# Nanobody replacements at the Fumarase D interface

The target is bacterial Fumarase D: MDYEEMAQMRYQEMCRIVGDVVFAMVAEGHETKRVAIADVIRTELAKGLEKWDEDQLQCMELAVKLLEE

The starting nanobody is: QVQLVESGGALVQPGGSLRLSCAASGRTISDFSMRWYRQAPGKEREWVAYILYSGDTTAYEDSVKGRFTISRDDARNTVYLQMNSLKPEDTAVYYCAAWDILDPSSYYYWGQGTQVTVSS

A model of the two together, with the target as the first chain:
């Protein structure tokens, strides 16, 4: 798999994770500002490899970085 | 390229404490998430602790929660594992691993490991 294909797959997984988070937050009646979304993702990151595989953690870490920049 | 070197492993009695260090060189670790793994004789390498690039999020394997603390000092380009209330089952080679969060290849950098032995 070349660099561009890996980057696209990572972006797609990141978008899926963020989308799931946003829709869950909407269903709970929460604000969906960047900081709030990033905070939910940090809560998931704190569950570590007990819940997430390493690729998913990497996508979530990138999502946090982008949401806070 | 990032080079990781662990240190601080020693022989210690049960109930004792150790602080492991993971010194990075080649690049600053400011955009890296950092992890500790361990491998006991005859066992698979297992995850121990995790710290996000920003330092504000940590996670621990259940058997070490409350006893081990991961931290980072980006100014010193170093990650630490403070290990308290050590038990014989904590005996293992401890490895530091780093992942550049901006790297789409999902590549981990690994250190060579440091031996921790807990026995009476």
């Amino acid at each position: 798999m070349d660099y561009e294909e890996m980057a696209q797959m990572r972006y797609q997984e990141m978008c899926r994770i963020v989308g799931d988070v946003v829709f869950a937050m909407v269903a709970e009646g929460h604000e969906t500002k960047r900081v709030a979304i990033a905070d939910v993702i940090r809560t998931e990151l704190a569950k570590g490899l007990e819940k997430w595989d390493e690729d998913q953690l990497q996508c979530m870490e990138l999502a946090v970085k982008l949401l806070e920049e | 390229q990032v080079q990781l070197v662990e240190s601080g492993g020693a022989l210690v009695q049960p109930g004792g404490s150790l602080r492991l260090s993971c010194a990075a060189s080649g690049r600053t670790i400011s955009d890296f998430s950092m992890r500790w793994y361990r491998q006991a004789p005859g066992k698979e390498r297992e995850w121990v602790a995790y710290i996000l690039y920003s330092g504000d999020t940590t996670a621990y394997e259940d058997s070490v929660k409350g006893r081990f603390t991961i931290s980072r000092d980006d100014a010193r380009n170093t990650v630490y594992l403070q290990m308290n209330s050590l038990k014989p089952e904590d005996t293992a080679v401890y490895y530091c691993a780093a992942w550049d969060i901006l790297d789409p290849s999902s590549y981990y950098y690994w250190g060579q490991g440091t031996q921790v032995t807990v026995s009476s």

Every structure and every effect on binding described here comes from computation, not from an experiment.

## 1. p.Arg35Leu + p.Thr57Gln

Do these replacements leave the nanobody's affinity intact?

No, predicted affinity drops, so the starting design remains the parent, the best design so far. There, Arg35 in CDR1 forms a salt bridge with target Glu61, and Thr57 in CDR2 rests on target Leu45 and Ala46. The mutant cannot be placed reliably. Leucine cannot form that bridge, but either replacement could be responsible.

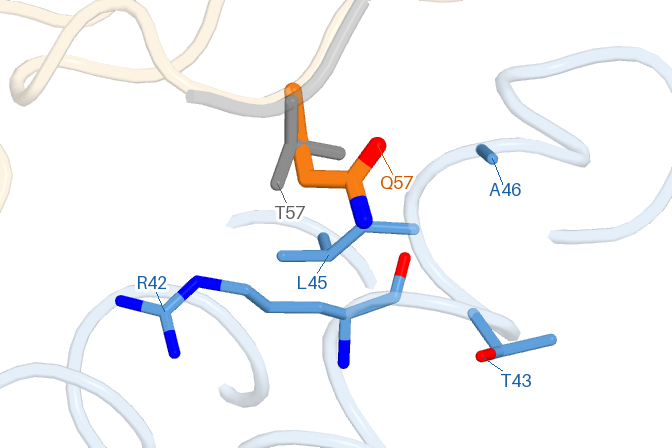
Replacement p.Thr57Gln is shown with the old side chain gray, the new one orange, and target Arg42, Thr43, Leu45 and Ala46 blue. Dashes in these pictures mark polar contacts in a single prediction; the text counts only contacts that most of the models share.

## 2. p.Tyr50Phe

Does binding drop with p.Tyr50Phe?

No, predicted binding climbs, and this mutant becomes the parent. Tyr50 in CDR2 lies against target Leu45 and Glu61 and hydrogen-bonds to the latter. Phenylalanine, lacking the hydroxyl, keeps only the packing against that glutamate, which suggests that the hydrogen bond is dispensable in this setting.

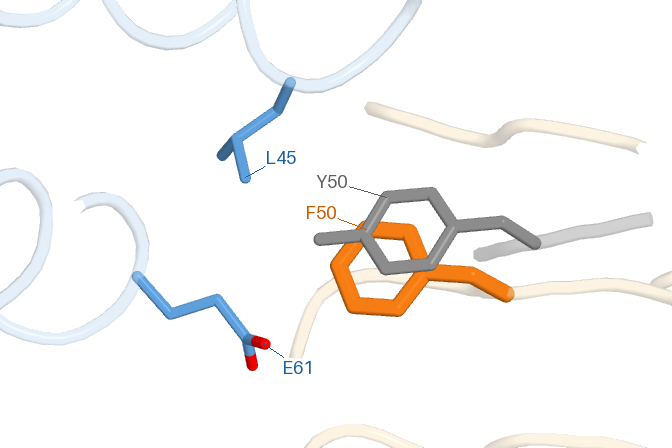
Replacement p.Tyr50Phe is shown with target Leu45 and Glu61.

## 3. p.Ser33Tyr + p.Trp99Asn

How does this mutant rank against the parent?

Far below it in predicted binding. The parent's Ser33 hydrogen-bonds to target Glu61, while Trp99 in CDR3 covers target Gln58, Glu61 and Leu62. No dependable structure emerges for the mutant. Crowding by tyrosine and loss of tryptophan's broad surface are both plausible causes.

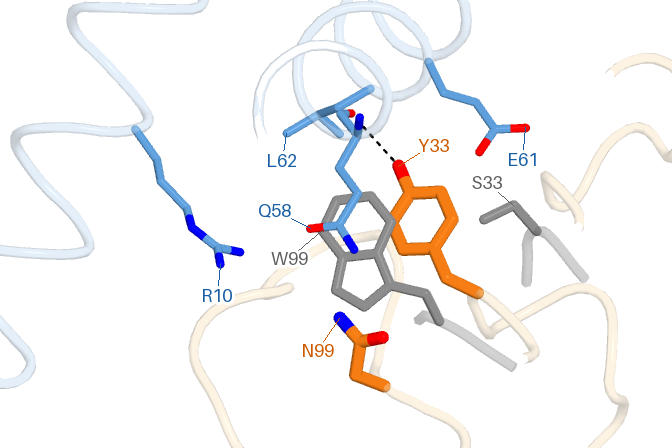
Replacements p.Ser33Tyr + p.Trp99Asn appear with target Arg10, Gln58, Glu61 and Leu62.

## 4. p.Asp31Asn + p.Trp99Arg

Is affinity unchanged by this pair?

No, computed affinity actually increases, and both replacements are carried forward. In CDR1, Asn31 trades aspartate's salt bridge with target Lys65 for a hydrogen bond. Arg99 still touches target Gln58 and forms a salt bridge with target Glu61, despite lying near the target's positive Arg10. Binder Arg35 loses its own bridge to that glutamate, and binder Pro104 shifts from target Leu62 to Tyr3, Met6 and Ala7. The gain cannot be assigned to either replacement alone.

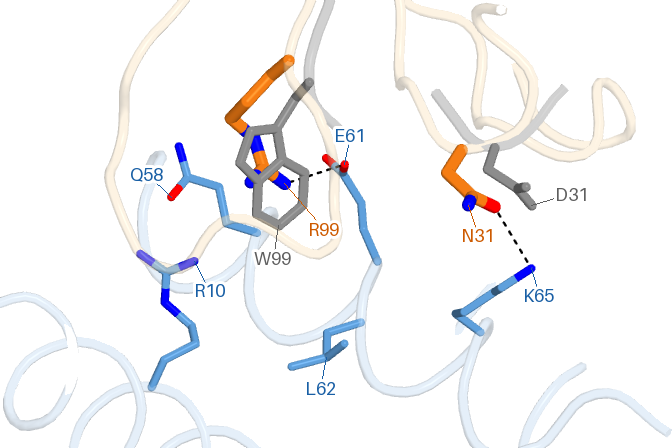
Replacements p.Asp31Asn + p.Trp99Arg appear with target Arg10, Gln58, Glu61, Leu62 and Lys65.

## 5. p.Leu52His

Does p.Leu52His lower binding?

Yes, predicted binding drops sharply, and the parent stays. Leu52 in CDR2 nestles against target Leu45 and Glu61. The mutant's position on the target is uncertain, but a polar, rigid ring probably fits poorly where an aliphatic side chain meets the target's leucine.

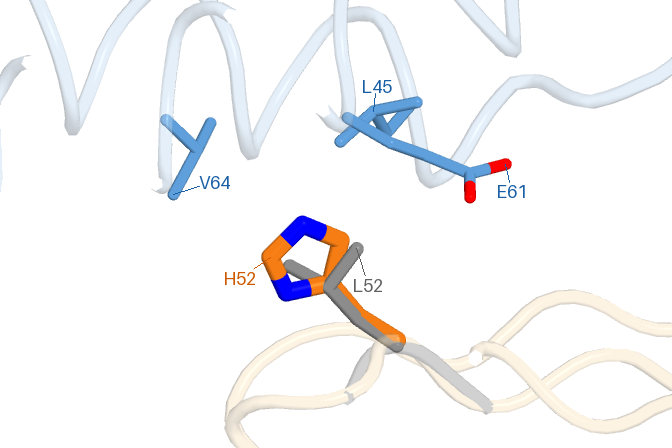
Replacement p.Leu52His is laid onto the parent's pose beside target Leu45, Glu61 and Val64.

## 6. p.Asn31Gln + p.Tyr108Leu

Where does this mutant stand relative to the parent?

Far below it in modelled binding, so the pair is set aside. In the parent, Asn31 hydrogen-bonds to target Lys65, and Tyr108 in CDR3 leans on target Glu54. One replacement lengthens an amide side chain and the other removes an aromatic ring. The mutant has no trustworthy structure, and this comparison cannot separate their effects.

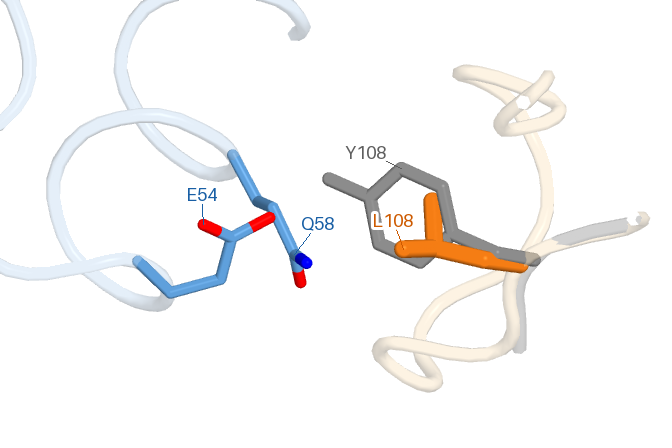
Replacement p.Tyr108Leu is laid onto the parent's pose beside target Glu54 and Gln58.

## 7. p.Arg99Gln + p.Ile101Arg

Does affinity survive these two CDR3 replacements?

No, predicted affinity falls steeply, and neither is kept. The parent's Arg99 pairs with target Glu61, and its Ile101 lies against target Glu61 and Lys65. Glutamine gives up the charge pairing, while the new arginine may be repelled by that lysine. Both explanations are tentative, since the mutant cannot be positioned with confidence.

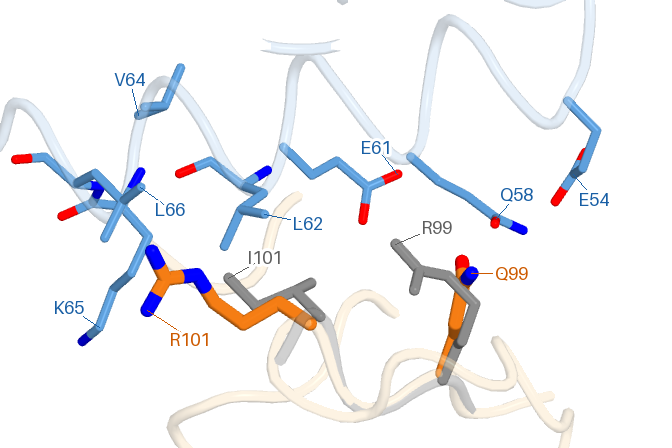
Replacements p.Arg99Gln + p.Ile101Arg are laid onto the parent's pose near target Gln58, Glu61, Leu62 and Lys65.

## 8. p.Phe50Tyr + p.Arg99His

Does binding fall with this pair?

No, predicted binding rises, making this the new parent. The restored Tyr50 hydrogen-bonds to target Glu61 and now touches target Leu57. His99 stays against target Gln58, shedding both arginine's salt bridge and its like-charge encounter with target Arg10. Binder Arg35 regains its bridge to target Glu61, binder Trp47 meets target Gly48, and binder Tyr108 hydrogen-bonds to target Gln58.

Since phenylalanine outranks tyrosine in mutant 2, either histidine supplies the gain or the preference at binder position 50 depends on its neighbours.

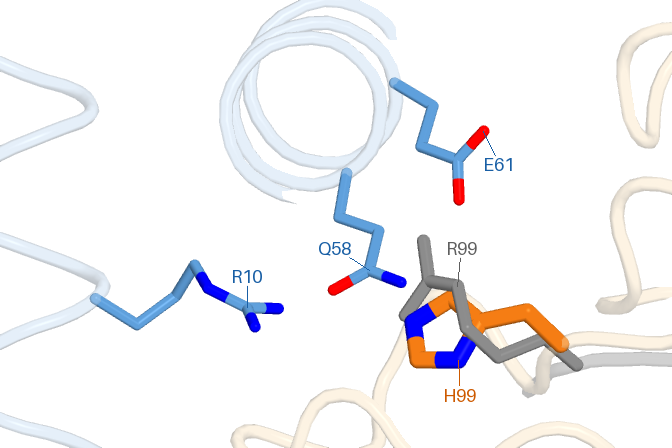
Replacement p.Arg99His is shown with target Arg10, Gln58 and Glu61.

## 9. p.Ala59His

How does p.Ala59His compare with the parent?

It ranks lower in predicted binding. Ala59 in CDR2 touches target Ala46. Histidine keeps that contact, reaches target Gly48 and hydrogen-bonds to the backbone of target Leu45. Among other shifts, however, binder Trp47 leaves target Gly48 and binder Thr57 leaves target Arg42. The larger side chain seems to make its contacts at its neighbours' expense.

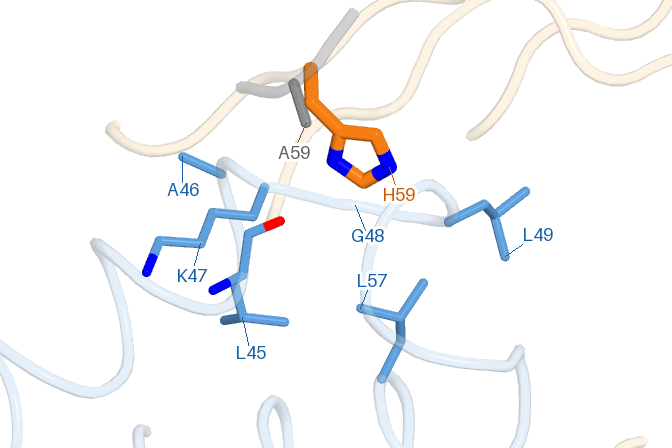
Replacement p.Ala59His appears with target Leu45 through Leu49 and Leu57.

## 10. p.Pro104Leu

Does p.Pro104Leu preserve affinity?

No, computed affinity drops, so proline stays. Pro104 in CDR3 sits against target Tyr3, Met6 and Ala7, and its backbone hydrogen-bonds to target Arg10. Leucine touches only Ala7 and Arg10 and loses that bond, although binder Ser105 picks up target Tyr3. Proline's rigid ring may hold the loop in a shape that suits this helix.

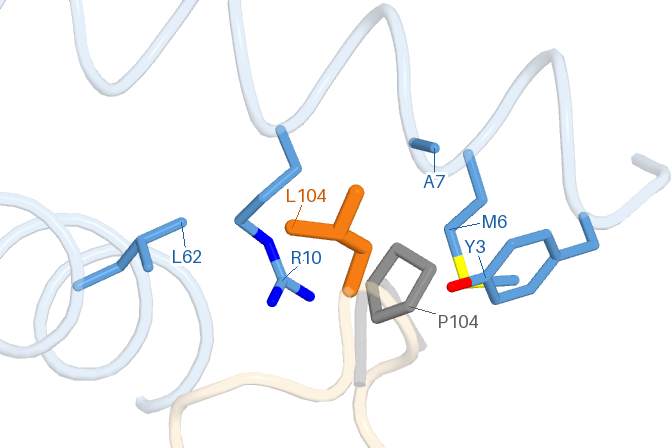
Replacement p.Pro104Leu is shown with target Tyr3, Met6, Ala7, Arg10 and Leu62.

## 11. p.Tyr50Asn + p.Pro104Val

Does this combination reduce binding?

Yes, predicted binding drops heavily, and the parent stands. Asparagine lacks the ring that Tyr50 sets against target Leu57 and may be too short to reach target Glu61. Valine removes the proline facing target Tyr3, Met6 and Ala7. No reliable complex is predicted, and either or both could matter.

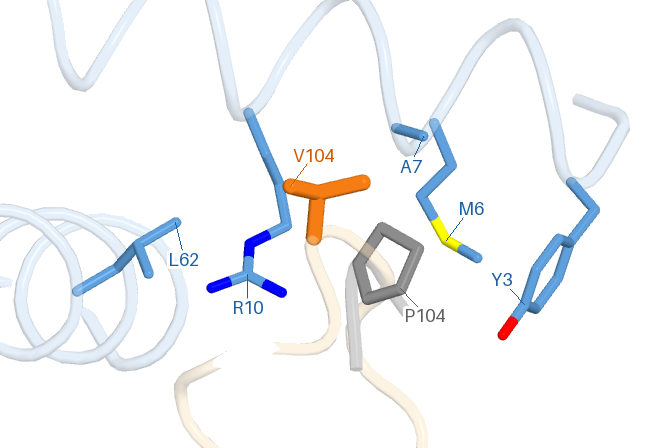
Replacement p.Pro104Val appears with target Tyr3, Met6, Ala7, Arg10 and Leu62.

## 12. p.Tyr50Arg + p.Leu52Gly

Where does this CDR2 mutant rank against the parent?

Far below it in expected binding. The parent's Tyr50 and Leu52 together engage target Leu45, Leu57 and Glu61. Arginine brings charge to this partly hydrophobic patch, and glycine offers no side chain to cover it. Lost packing is a reasonable inference, though the mutant's placement remains unresolved.

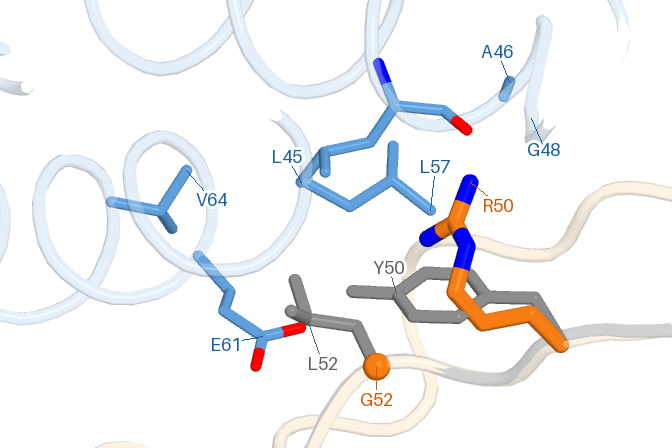
Replacements p.Tyr50Arg + p.Leu52Gly are laid onto the parent's pose near target Leu45, Leu57 and Glu61.

## 13. p.Asp56Ala

Is affinity intact after p.Asp56Ala?

No, predicted affinity declines, and aspartate is retained. Asp56 in CDR2 forms a salt bridge with target Arg42, which alanine only grazes. That arginine also gains a contact with binder Leu52 and loses one with binder Thr57. The bridge apparently outweighs the aspartate's closeness to the target's negative Glu68.

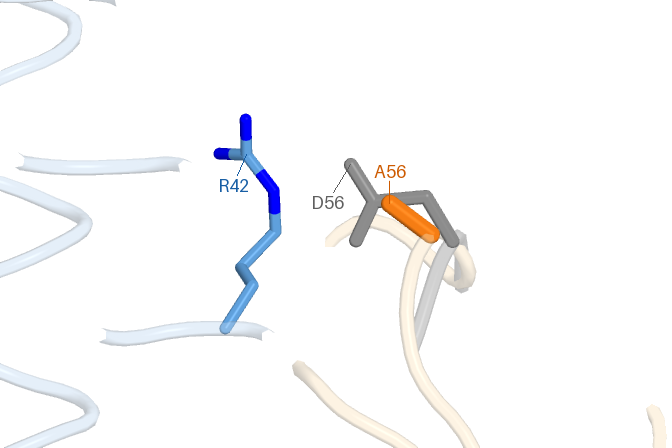
Replacement p.Asp56Ala is shown with target Arg42.

## 14. p.Ala59Leu

Does binding drop with p.Ala59Leu?

Yes, modelled binding falls a long way, so alanine stays. Leucine extends alanine's contact with target Ala46 to Leu45 and Gly48. As with histidine, binder Tyr50 and Tyr53 gain contacts, while binder Trp47 and Thr57 part from target Gly48 and Arg42, respectively. Both mutants suggest that bulk is unwelcome here, although the contacts do not clearly explain the size of this loss.

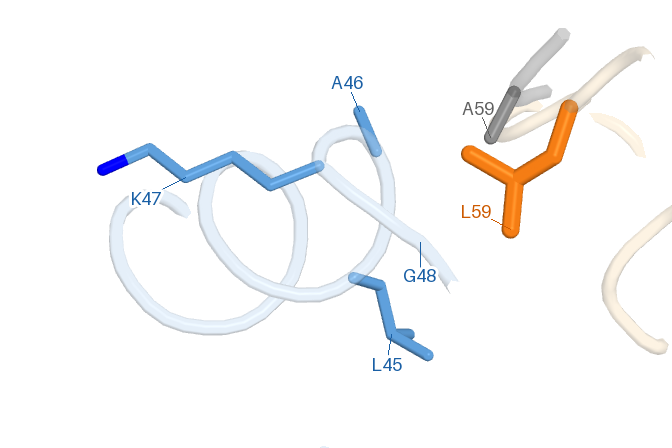
Replacement p.Ala59Leu appears with target Leu45, Ala46, Lys47 and Gly48.

## 15. p.Thr57Glu + p.Ser105Asp

How does this pair rank against the parent?

Far lower in predicted binding. The parent's Thr57 touches target Arg42, Leu45 and Ala46, and its Ser105 in CDR3 touches target Met6. Both replacements bring acids to largely nonpolar surfaces, where shedding water from a charge is costly. Without a credible structure for the mutant, that explanation remains an inference.

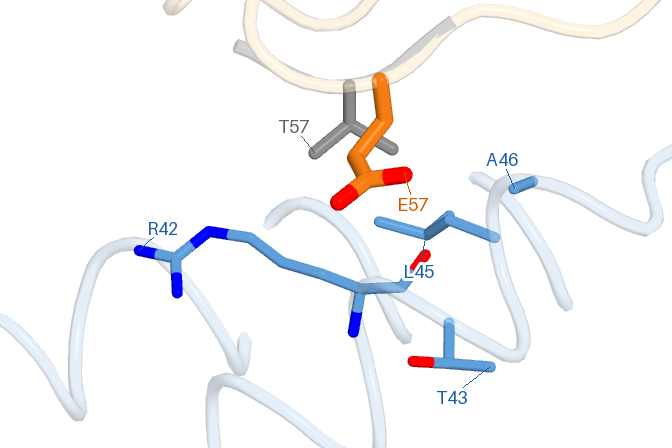
Replacement p.Thr57Glu is shown with target Arg42, Thr43, Leu45 and Ala46.

## 16. p.Tyr108Leu

Does p.Tyr108Leu alone leave affinity unchanged?

No, predicted affinity actually increases, and the replacement is kept. Leucine still rests on target Glu54 but gives up tyrosine's hydrogen bonds to target Glu54 and Gln58. That glutamine now bonds to binder His99 and to the backbone, instead of the side chain, of binder Ser106. Binder Tyr37 loses its bond to target Glu54.

The rearranged bonding may explain the gain. The result also points to p.Asn31Gln as the liability in mutant 6, although the parents differ.

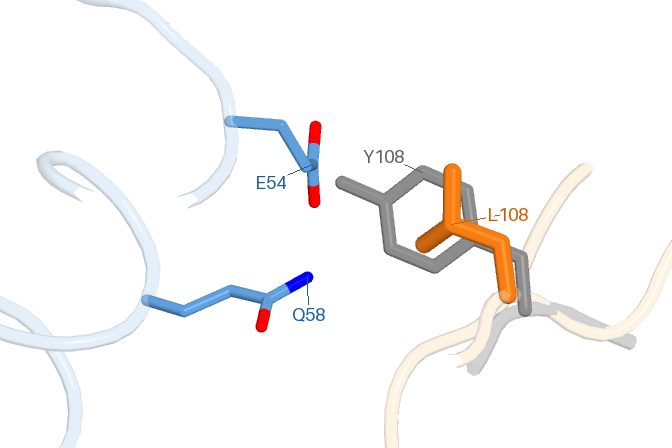
Replacement p.Tyr108Leu appears with target Glu54 and Gln58.

## Which design ranks highest?

Mutant 16 does, with predicted binding far above the start. It carries p.Asp31Asn + p.Trp99His + p.Tyr108Leu, position 50 having returned to tyrosine.

Its sequence is: QVQLVESGGALVQPGGSLRLSCAASGRTISNFSMRWYRQAPGKEREWVAYILYSGDTTAYEDSVKGRFTISRDDARNTVYLQMNSLKPEDTAVYYCAAHDILDPSSYLYWGQGTQVTVSS

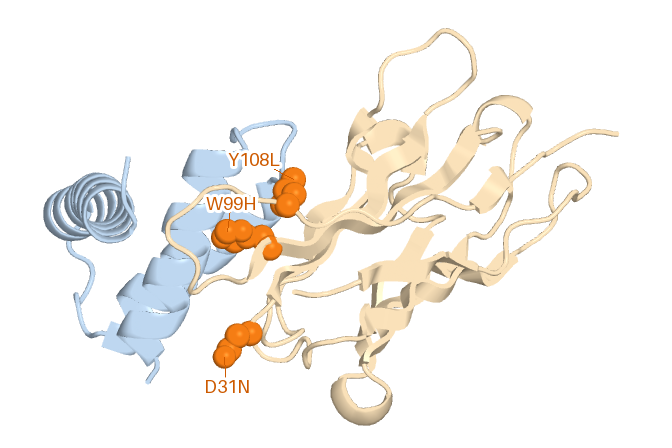
The final complex is shown with the target pale blue, the binder pale orange, and side chains that differ from the start as orange spheres.

## What does this target want from a binder?

The predictions favor surrounding target Glu61 with polar partners, here binder Ser33, Arg35 and Tyr50, and with aliphatic packing from binder Leu52 and Ile101. Binder position 50 is aromatic in every leading design. Nearby, they favor an acid at binder position 56 for target Arg42, and a small residue at 59 against target Ala46.

In CDR3, they favor Pro104 against the target's N-terminal helix and leucine over tyrosine at 108. The best design also offers hydrogen bonds from His99 to target Gln58 and from Asn31 to target Lys65, though neither replacement is tested alone.

The clearest things to avoid in the binder are histidine at 52, bulk at 59, and losing Asp56 or Pro104. Paired replacements also caution, less specifically, against bulk at 33, glutamine at 31, arginine at 101, and acids at 57 and 105. Extra contacts do not guarantee better predicted binding when they displace those a neighbour already makes.